# Changing a minibinder against GreA, side chain by side chain

The target is transcription elongation factor GreA from a Nitrospinota bacterium.

Target sequence: MLKNTIAKLEQELAEIKKQLAVEIPNEINRAASLGDLKENAEYHAAREKKRNLEARGAQISGRIRFLMSIDLDKISREGVGLGSVVTLEDLDTGKKITYELVVADLVDVKEGKISIQAPIGKGMFGKKAGDEFSVVLPAGKKEYVIDKVVTLHDR

Starting minibinder: QNKIFEYDEENGKVKVYSYDGFRLVYAKLTVTVKLPNRELTFEIEDVDELSIVLDQIYALFEELVPLDEEEQEELEELEELIVEAFEEEQEEEQ

The predicted pose of the binder on its target:
């Protein structure tokens, strides 16, 4: 579930580290060699780019640590959790829809993959077949019943 | 304009675009979200599907690309306008 996502983030982080170690120092050195007015503008632009790359690198590092901390073996076998495939019934319309609960990095609504951290994902977390829940969505409050749960372990 | 959000890789920020002319298009509303490593495109046919998509978009930004207070307010205003217009169109058809 998570290895390809982590590998992509590690690749992006490695590129950021390369920019910070090689490209940014070169940009700063070139800016420092220019005339007063132009040197100031280019120097400050290079410094701002450096700060943005550092912030993005920290964000990616934190995301990698979070994803690596997920222990798939400890996910519940009995209730809705990460990786569960859940069939919901809308109590107002009777429509059924099936979702797979994933981390935000893997969201693909066309394929029925929704974030476990979104309101609808949080609403069904820990529930079992037969349980009802309500959630406030942008178009209003919705009530669902869980028709079926297939946990990550039973897929 | 079919875009709501775009991620600016160089600045690590989300650009929020106002939605214009959408009344004539929202039976075929297309929403594109650009993230650092992918692009998500949604074709939306009804208000319930729109509601789920907007729920996911908000969660994506909250978890992956934090919005500042102004950007979050703009997103919420756009969501309300899109939902209201979509519901009005469906009511007129019935």
């Amino acid at each position: 579930m998570l290895k390809n996502t982590i590998a992509k983030l590690e690749q992006e982080l490695a590129e950021i580290k390369k920019q910070l170690a090689v490209e940014i120092p070169n940009e700063i050195n070139r800016a420092a060699s220019l005339g007063d007015l132009k040197e100031n503008a280019e120097y400050h632009a290079a410094r701002e780019k450096k700060r943005n790359l550092e912030a993005r690198g920290a964000q990616i590092s934190g995301r990698i640590r979070f994803l690596m901390s997920i222990d798939l073996d400890k996910i519940s076998r009995e209730g809705v959790g990460l990786g569960s495939v859940v069939t919901l019934e809308d109590l107002d319309t009777g429509k059924k829809i099936t979702y797979e609960l994933v981390v935000a990095d893997l969201v693909d609504v066309k394929e029925g993959k929704i974030s476990i951290q979104a309101p609808i994902g949080k609403g069904m977390f820990g529930k079992k077949a037969g349980d009802e829940f309500s959630v406030v969505l942008p178009a209003g409050k919705k009530e669902y019943v869980i028709d079926k749960v297939v946990t990550l372990h039973d897929r | 304009q079919n875009k709501i959000f775009e991620y600016d890789e160089e600045n690590g920020k989300v650009k929020v675009y106002s939605y214009d002319g959408f009344r004539l298009v929202y039976a075929k509303l297309t929403v594109t979200v650009k993230l650092p490593n992918r692009e998500l495109t949604f074709e939306i046919e009804d208000v319930d599907e729109l509601s789920i998509v907007l729920d996911q978009i908000y969660a994506l930004f909250e978890e992956l690309v934090p919005l500042d207070e102004e950007e979050q307010e703009e997103l919420e205003e756009l969501e309300e306008l899109i939902v209201e217009a979509f519901e009005e169109e469906q009511e007129e058809e019935q």

All structures and binding effects here are computed rather than measured, and may be mistaken.

## 1. E10D, I52L and E63K

The first mutant combines E10D, I52L and E63K, and is predicted to diminish binding greatly. It cannot be placed reliably on the target, so any explanation rests on the starting complex. There, binder E63 forms a salt bridge with target R63, and lysine would turn that attraction into repulsion. This is a plausible cause, although I52L also reshapes a side chain resting on target Y99. The binder's loop residue E10 only grazes the target.

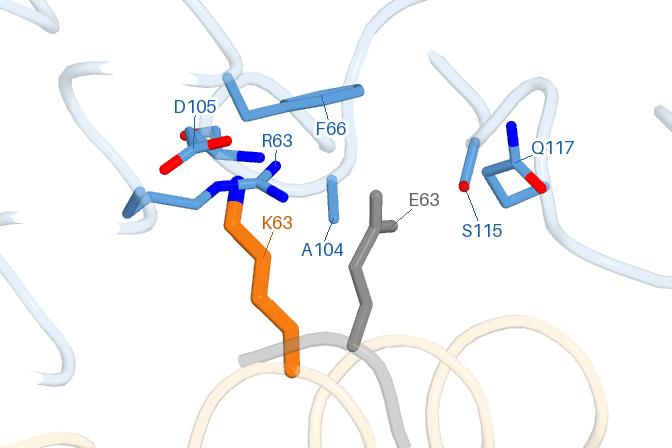
E63K overlaid on the earlier pose near target R63, A104 and Q117, with the old side chain gray, the new one orange and target residues blue. These views use one predicted model apiece and draw its polar contacts as dashes; the text counts only contacts that most of the models share.

## 2. Y7T, R38D and Q56E

Together, Y7T, R38D and Q56E are strongly disfavored by the calculation, which finds no dependable binding mode. In the starting design, binder R38 reaches from a strand to hydrogen-bond with the backbone of target A104 and D105. Aspartate cannot donate those bonds and would bring negative charge toward D105. Binder Q56, on the first helix, lies against target V109 and I114 and bonds to the S115 backbone, a setting probably ill suited to a charge. Binder Y7 is peripheral.

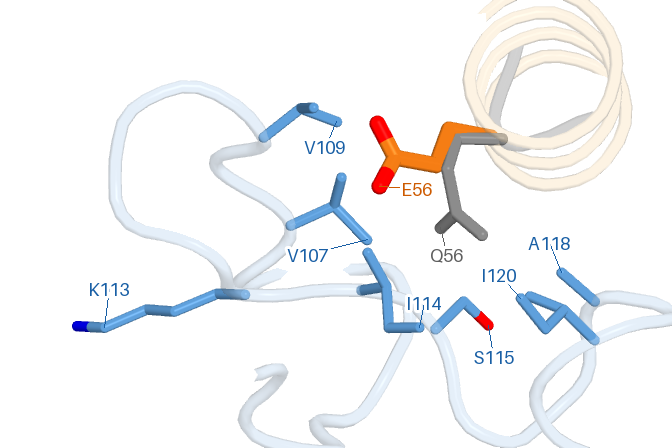
Q56E overlaid on the earlier pose, beside target V109, I114 and S115.

## 3. L54I and E79D

The pair L54I and E79D is predicted to diminish binding, and the mutant's placement is uncertain. Binder L54 normally rests against target P138, which E79 brushes from the second helix. Isoleucine branches closer to the backbone than leucine and may fit the proline ring less well. Both new residues also favor helices less than those they replace.

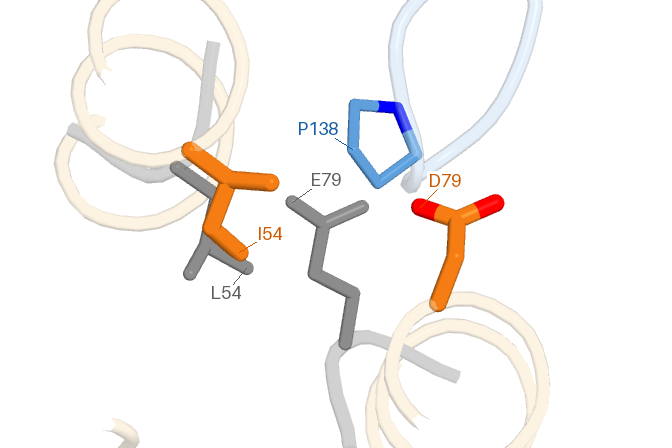
L54I and E79D with target P138.

## 4. Y7H and Q56F

The calculation strongly disfavors Y7H with Q56F and yields no trustworthy complex. Binder Y7 has only a glancing contact with target R56, making Q56F the likelier cause. Phenylalanine might seem a good partner for target V109 and I114, but its ring needs more room and cannot hydrogen-bond to the S115 backbone.

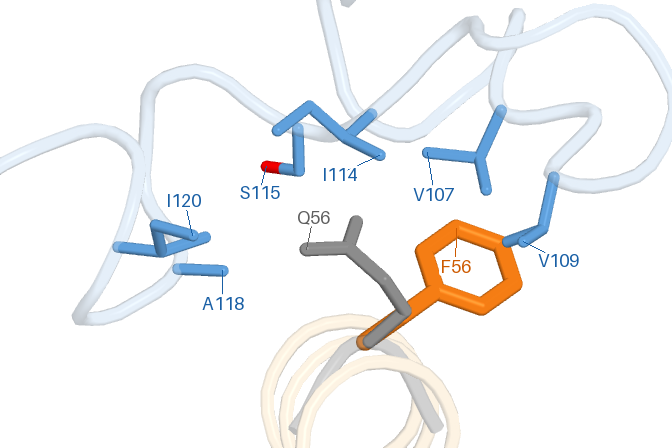
Q56F overlaid on the earlier pose, among target V107, V109, I114 and S115.

## 5. N11F, S51I and D55E

With N11F, S51I and D55E, predicted binding diminishes and no clear pose emerges. Isoleucine removes the hydroxyl of binder S51, a residue that hydrogen-bonds to the backbone of target A139. Glutamate lengthens binder D55, which already fits against target P119 and L137. Either could disturb the seating of the first helix, while the binder's loop residue N11 has little contact to lose.

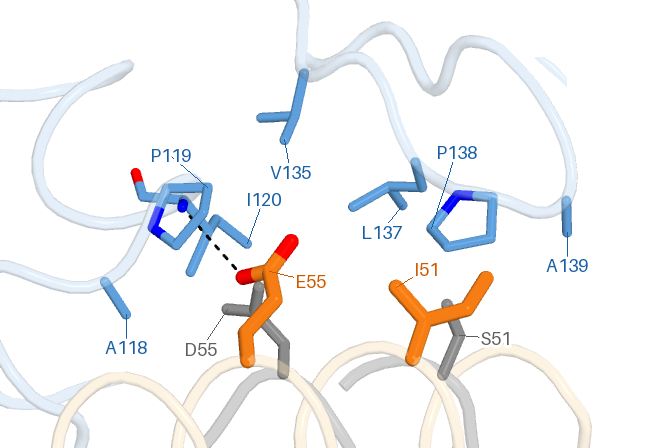
D55E and S51I near target P119, L137 and A139.

## 6. Y7D and D55V

The mutant carrying Y7D and D55V is disfavored by the calculation, with its position on the target unresolved. Valine looks chemically suited to target P119 and L137, yet neither replacement of binder D55 has been part of an improvement. Aspartate's particular shape and polarity may matter, though the accompanying changes, here one on the binder's first strand, leave that unproven.

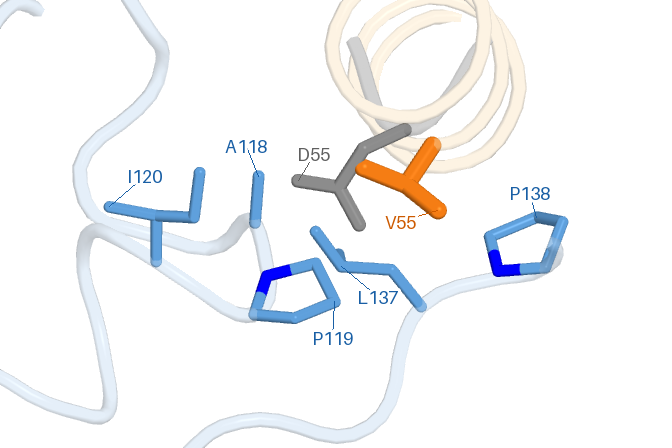
D55V beside target P119, I120 and L137.

## 7. I52V, E63Q and E87L

A large drop in binding is predicted for I52V, E63Q and E87L, and no convincing complex forms. Glutamine keeps the size of binder E63 but lacks the charge for a salt bridge with target R63, so merely neutralizing this position may be costly. Valine also offers target Y99 less surface than binder I52 does. Binder E87 only skims target A139.

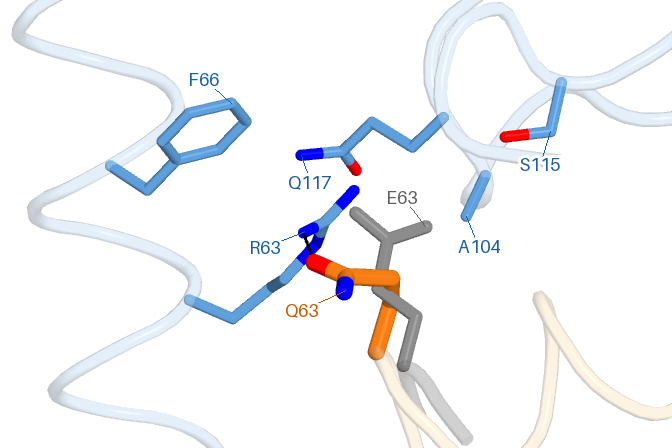
E63Q near target R63, A104 and Q117.

## 8. Q56W

Q56W alone is predicted to diminish binding sharply. The mutant has no reliable pose, and this time a single change is responsible. Tryptophan is probably too bulky for the space beside target V109 and I114, and poorly shaped to reproduce the bond to the S115 backbone. Hydrophobic neighbors do not necessarily mean room for a large hydrophobic residue.

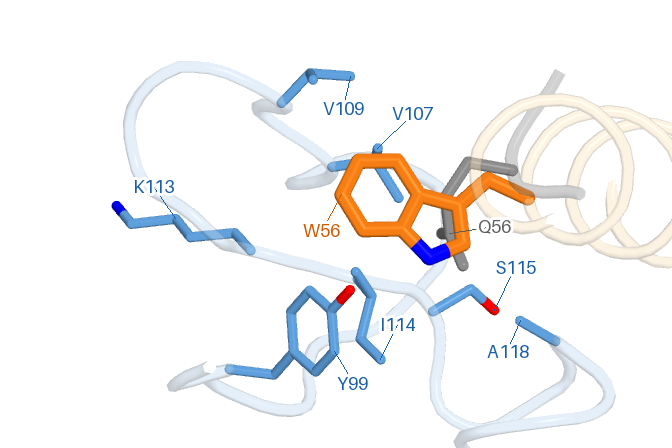
Q56W overlaid on the earlier pose, near target V109, I114 and S115.

## 9. F42Y

The single change F42Y is predicted to boost binding. On the binder's fifth strand, phenylalanine lies against target V109. Tyrosine preserves that contact, extends it to K110 and hydrogen-bonds to the V109 backbone. The likely advantage is that the added hydroxyl finds a partner while the ring keeps its place. Elsewhere, binder E63 gains a hydrogen bond to target S115, and binder R38 stops packing against target D105. This mutant becomes the current lead.

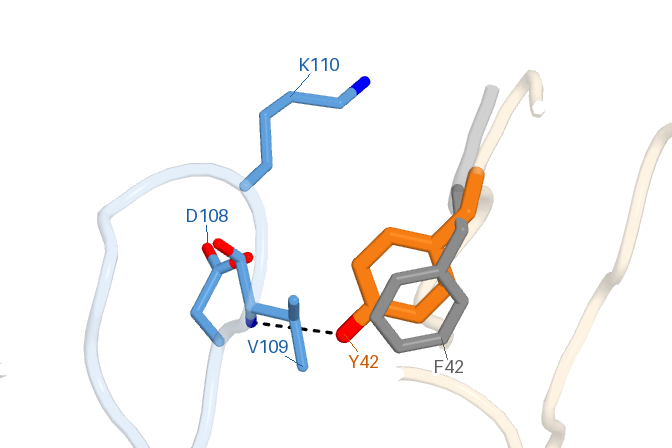
F42Y beside target D108, V109 and K110.

## 10. A27D and E79Q

A27D with E79Q is favored by the calculation over the current lead. The contacts do not explain why. Position 27, on the binder's third strand, has no stable contact before or after, and position 79 loses its faint touch on target P138. A hydrogen bond from binder N37 to target E12 also disappears. Both changes are carried forward, though neither can be credited separately.

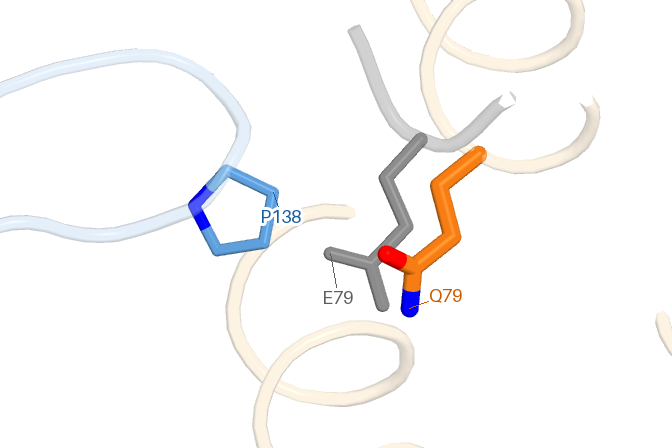
E79Q with target P138.

## 11. N11Q

N11Q is predicted to leave binding essentially unchanged. Neither amide makes a lasting target contact from this binder loop, so the extra methylene presumably has little to act on. The current lead keeps N11.

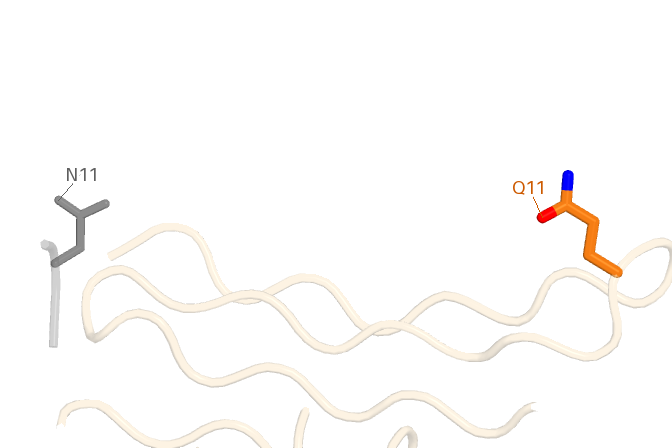
N11Q with the old binder overlaid on the new pose and no target residue near enough to draw.

## 12. D48Y, A59F and L64E

The combination D48Y, A59F and L64E is heavily disfavored by the calculation and cannot be positioned with confidence. Each change to the first helix carries a risk. Tyrosine removes binder D48's salt bridge with target K142, although it also relieves a like-charge approach to target D90. Phenylalanine adds a ring where the small binder A59 meets target A118. Glutamate replaces binder L64's packing against target R63, A104 and D105 with a charge that could repel D105.

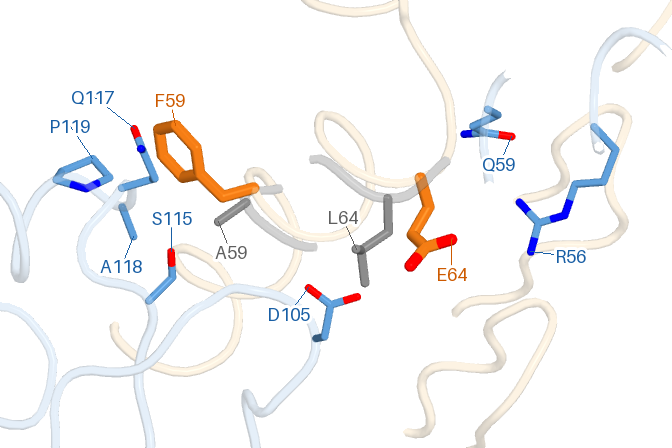
L64E and A59F near target Q59, D105 and A118.

## 13. Y42E, E43L and E63A

Y42E, E43L and E63A together are predicted to diminish binding substantially. Binder E42 contacts target K110 and bonds to its backbone, but loses V109 and sits near the like-charged D108. Binder A63 hardly reaches target R63, giving up the salt bridge, the bond to S115 and packing against A104 and Q117. Binder L60 and L64 also lose some packing, while position 43 stays off the interface. The losses at 42 and 63 probably both contribute.

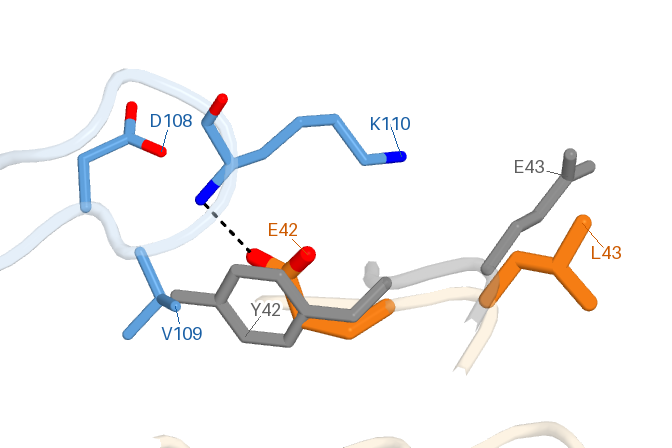
Y42E and E43L near target D108, V109 and K110.

## 14. S51N and L54V

The calculation disfavors S51N with L54V. The contacts offer no clear reason: binder N51 retains serine's packing on target L137 and A139 and the backbone bond, and binder V54 still meets target P138. Binder D55 and Q79 even gain contacts with P138. Asparagine and valine both suit helices rather poorly, which may count against them.

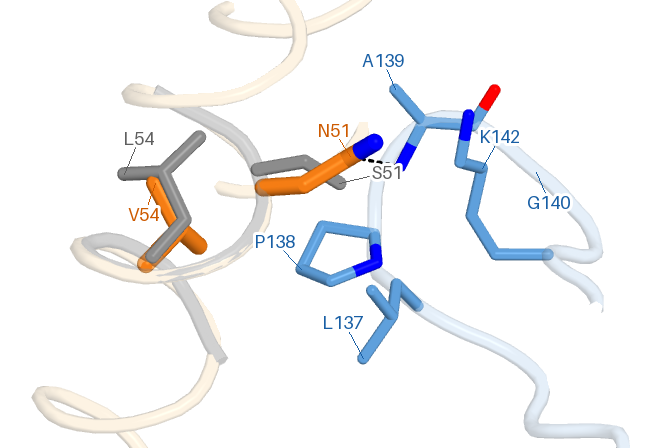
S51N and L54V beside target L137, P138 and A139.

## 15. P36V, L40M and V47A

Predicted binding diminishes with P36V, L40M and V47A. Binder L40 rests against target D108, whereas the more flexible methionine only brushes V107 and D108. Valine at binder position 36 loses a faint contact with target E12 and removes proline's restraint on the loop. Position 47 grazes target A139 either way. Looser packing and a more mobile loop are possible causes.

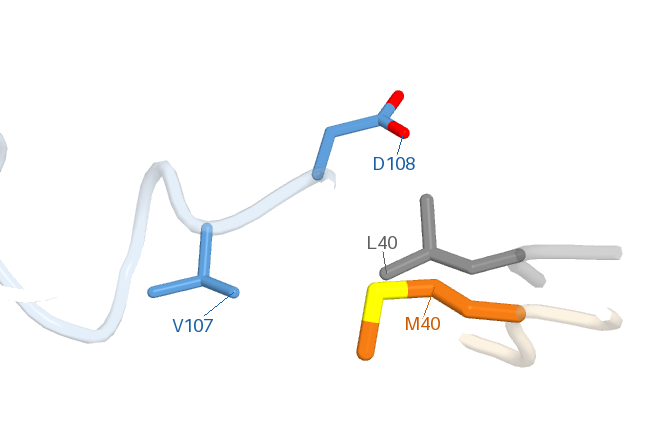
L40M beside target V107 and D108.

## 16. A59G

A59G on its own is neither favored nor disfavored by the calculation. Without its methyl group, the binder residue makes only slight contact with target A118. Meanwhile binder D55 gains packing on target I120, binder Y58 meets target P119, and binder E62 forms a salt bridge with target K122. These gains may offset the lost packing and glycine's cost to the helix. The current lead keeps A59.

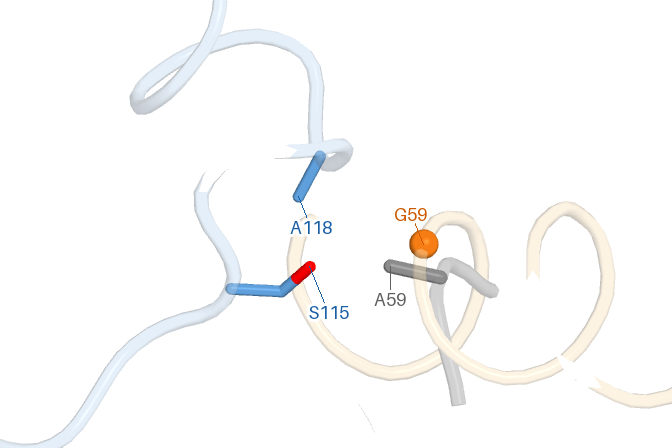
A59G near target S115 and A118.

## 17. L35E, Q56N and A59G

Combining L35E, Q56N and A59G is predicted to boost binding. Binder N56 keeps glutamine's packing on target V107, V109 and I114 and its bond to the S115 backbone, using a shorter side chain. Binder G59 lightly touches target S115, Q117 and A118, and binder D55 gains target P138. Binder L60 loses its packing on target A104 and V107.

The contacts of binder Y58 and E62 return, but they also appear with A59G alone, which gives no net gain. Shortening positions 56 and 59 together may let the helix settle better, although an indirect effect of L35E, on a strand without steady target contact, cannot be excluded. All three changes are kept.

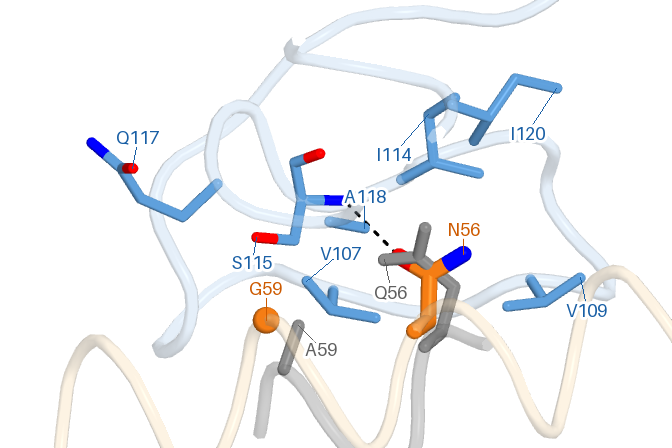
Q56N and A59G among target V107, V109, I114, S115 and A118.

## The resulting design

The mutant from trial 17 is the best overall, differing from the start by A27D, L35E, F42Y, Q56N, A59G and E79Q. It is predicted to bind far better than the starting design, with a confidently modelled interface.

Final sequence: QNKIFEYDEENGKVKVYSYDGFRLVYDKLTVTVKEPNRELTYEIEDVDELSIVLDNIYGLFEELVPLDEEEQEELEELQELIVEAFEEEQEEEQ

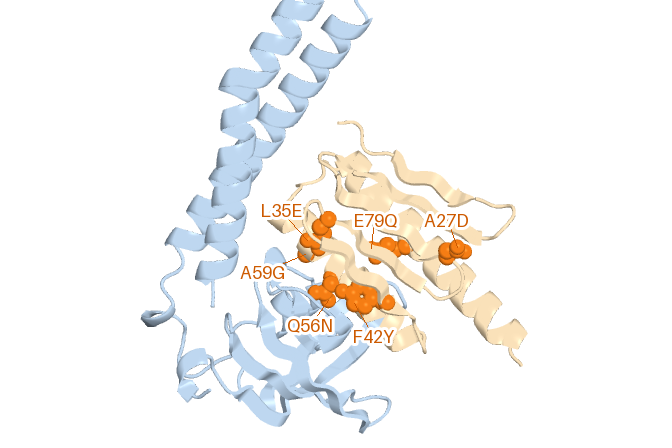
The final complex, with the target pale blue, the binder pale orange and side chains that differ from the start as orange spheres.

## What the predictions favor against GreA

The binder's first helix carries most of the interface. The predictions favor a compact amide at position 56, fitting against target V107, V109 and I114 while bonding to the S115 backbone, and alanine or glycine at 59. They also favor retaining binder S51, I52, L54 and D55 against target Y99, P119 and L137 to A139, along with binder L64 against target R63 and A104. Acidic binder residues at 48, 62 and 63 pair with target K142, K122 and R63, respectively.

On the binder's fifth strand, tyrosine at 42 is the one gain traced to a single change, combining packing with a bond to the target V109 backbone. Beside it, R38 bonds to the backbone of target A104, D105 and V107, and L40 rests on target D108.

The clearest thing to avoid is bulk at binder position 56. The calculation also disfavors mutants that remove the negative charge at 63, put a ring at 59, or bring acidic side chains toward target D105 and D108, though that evidence comes from combined changes.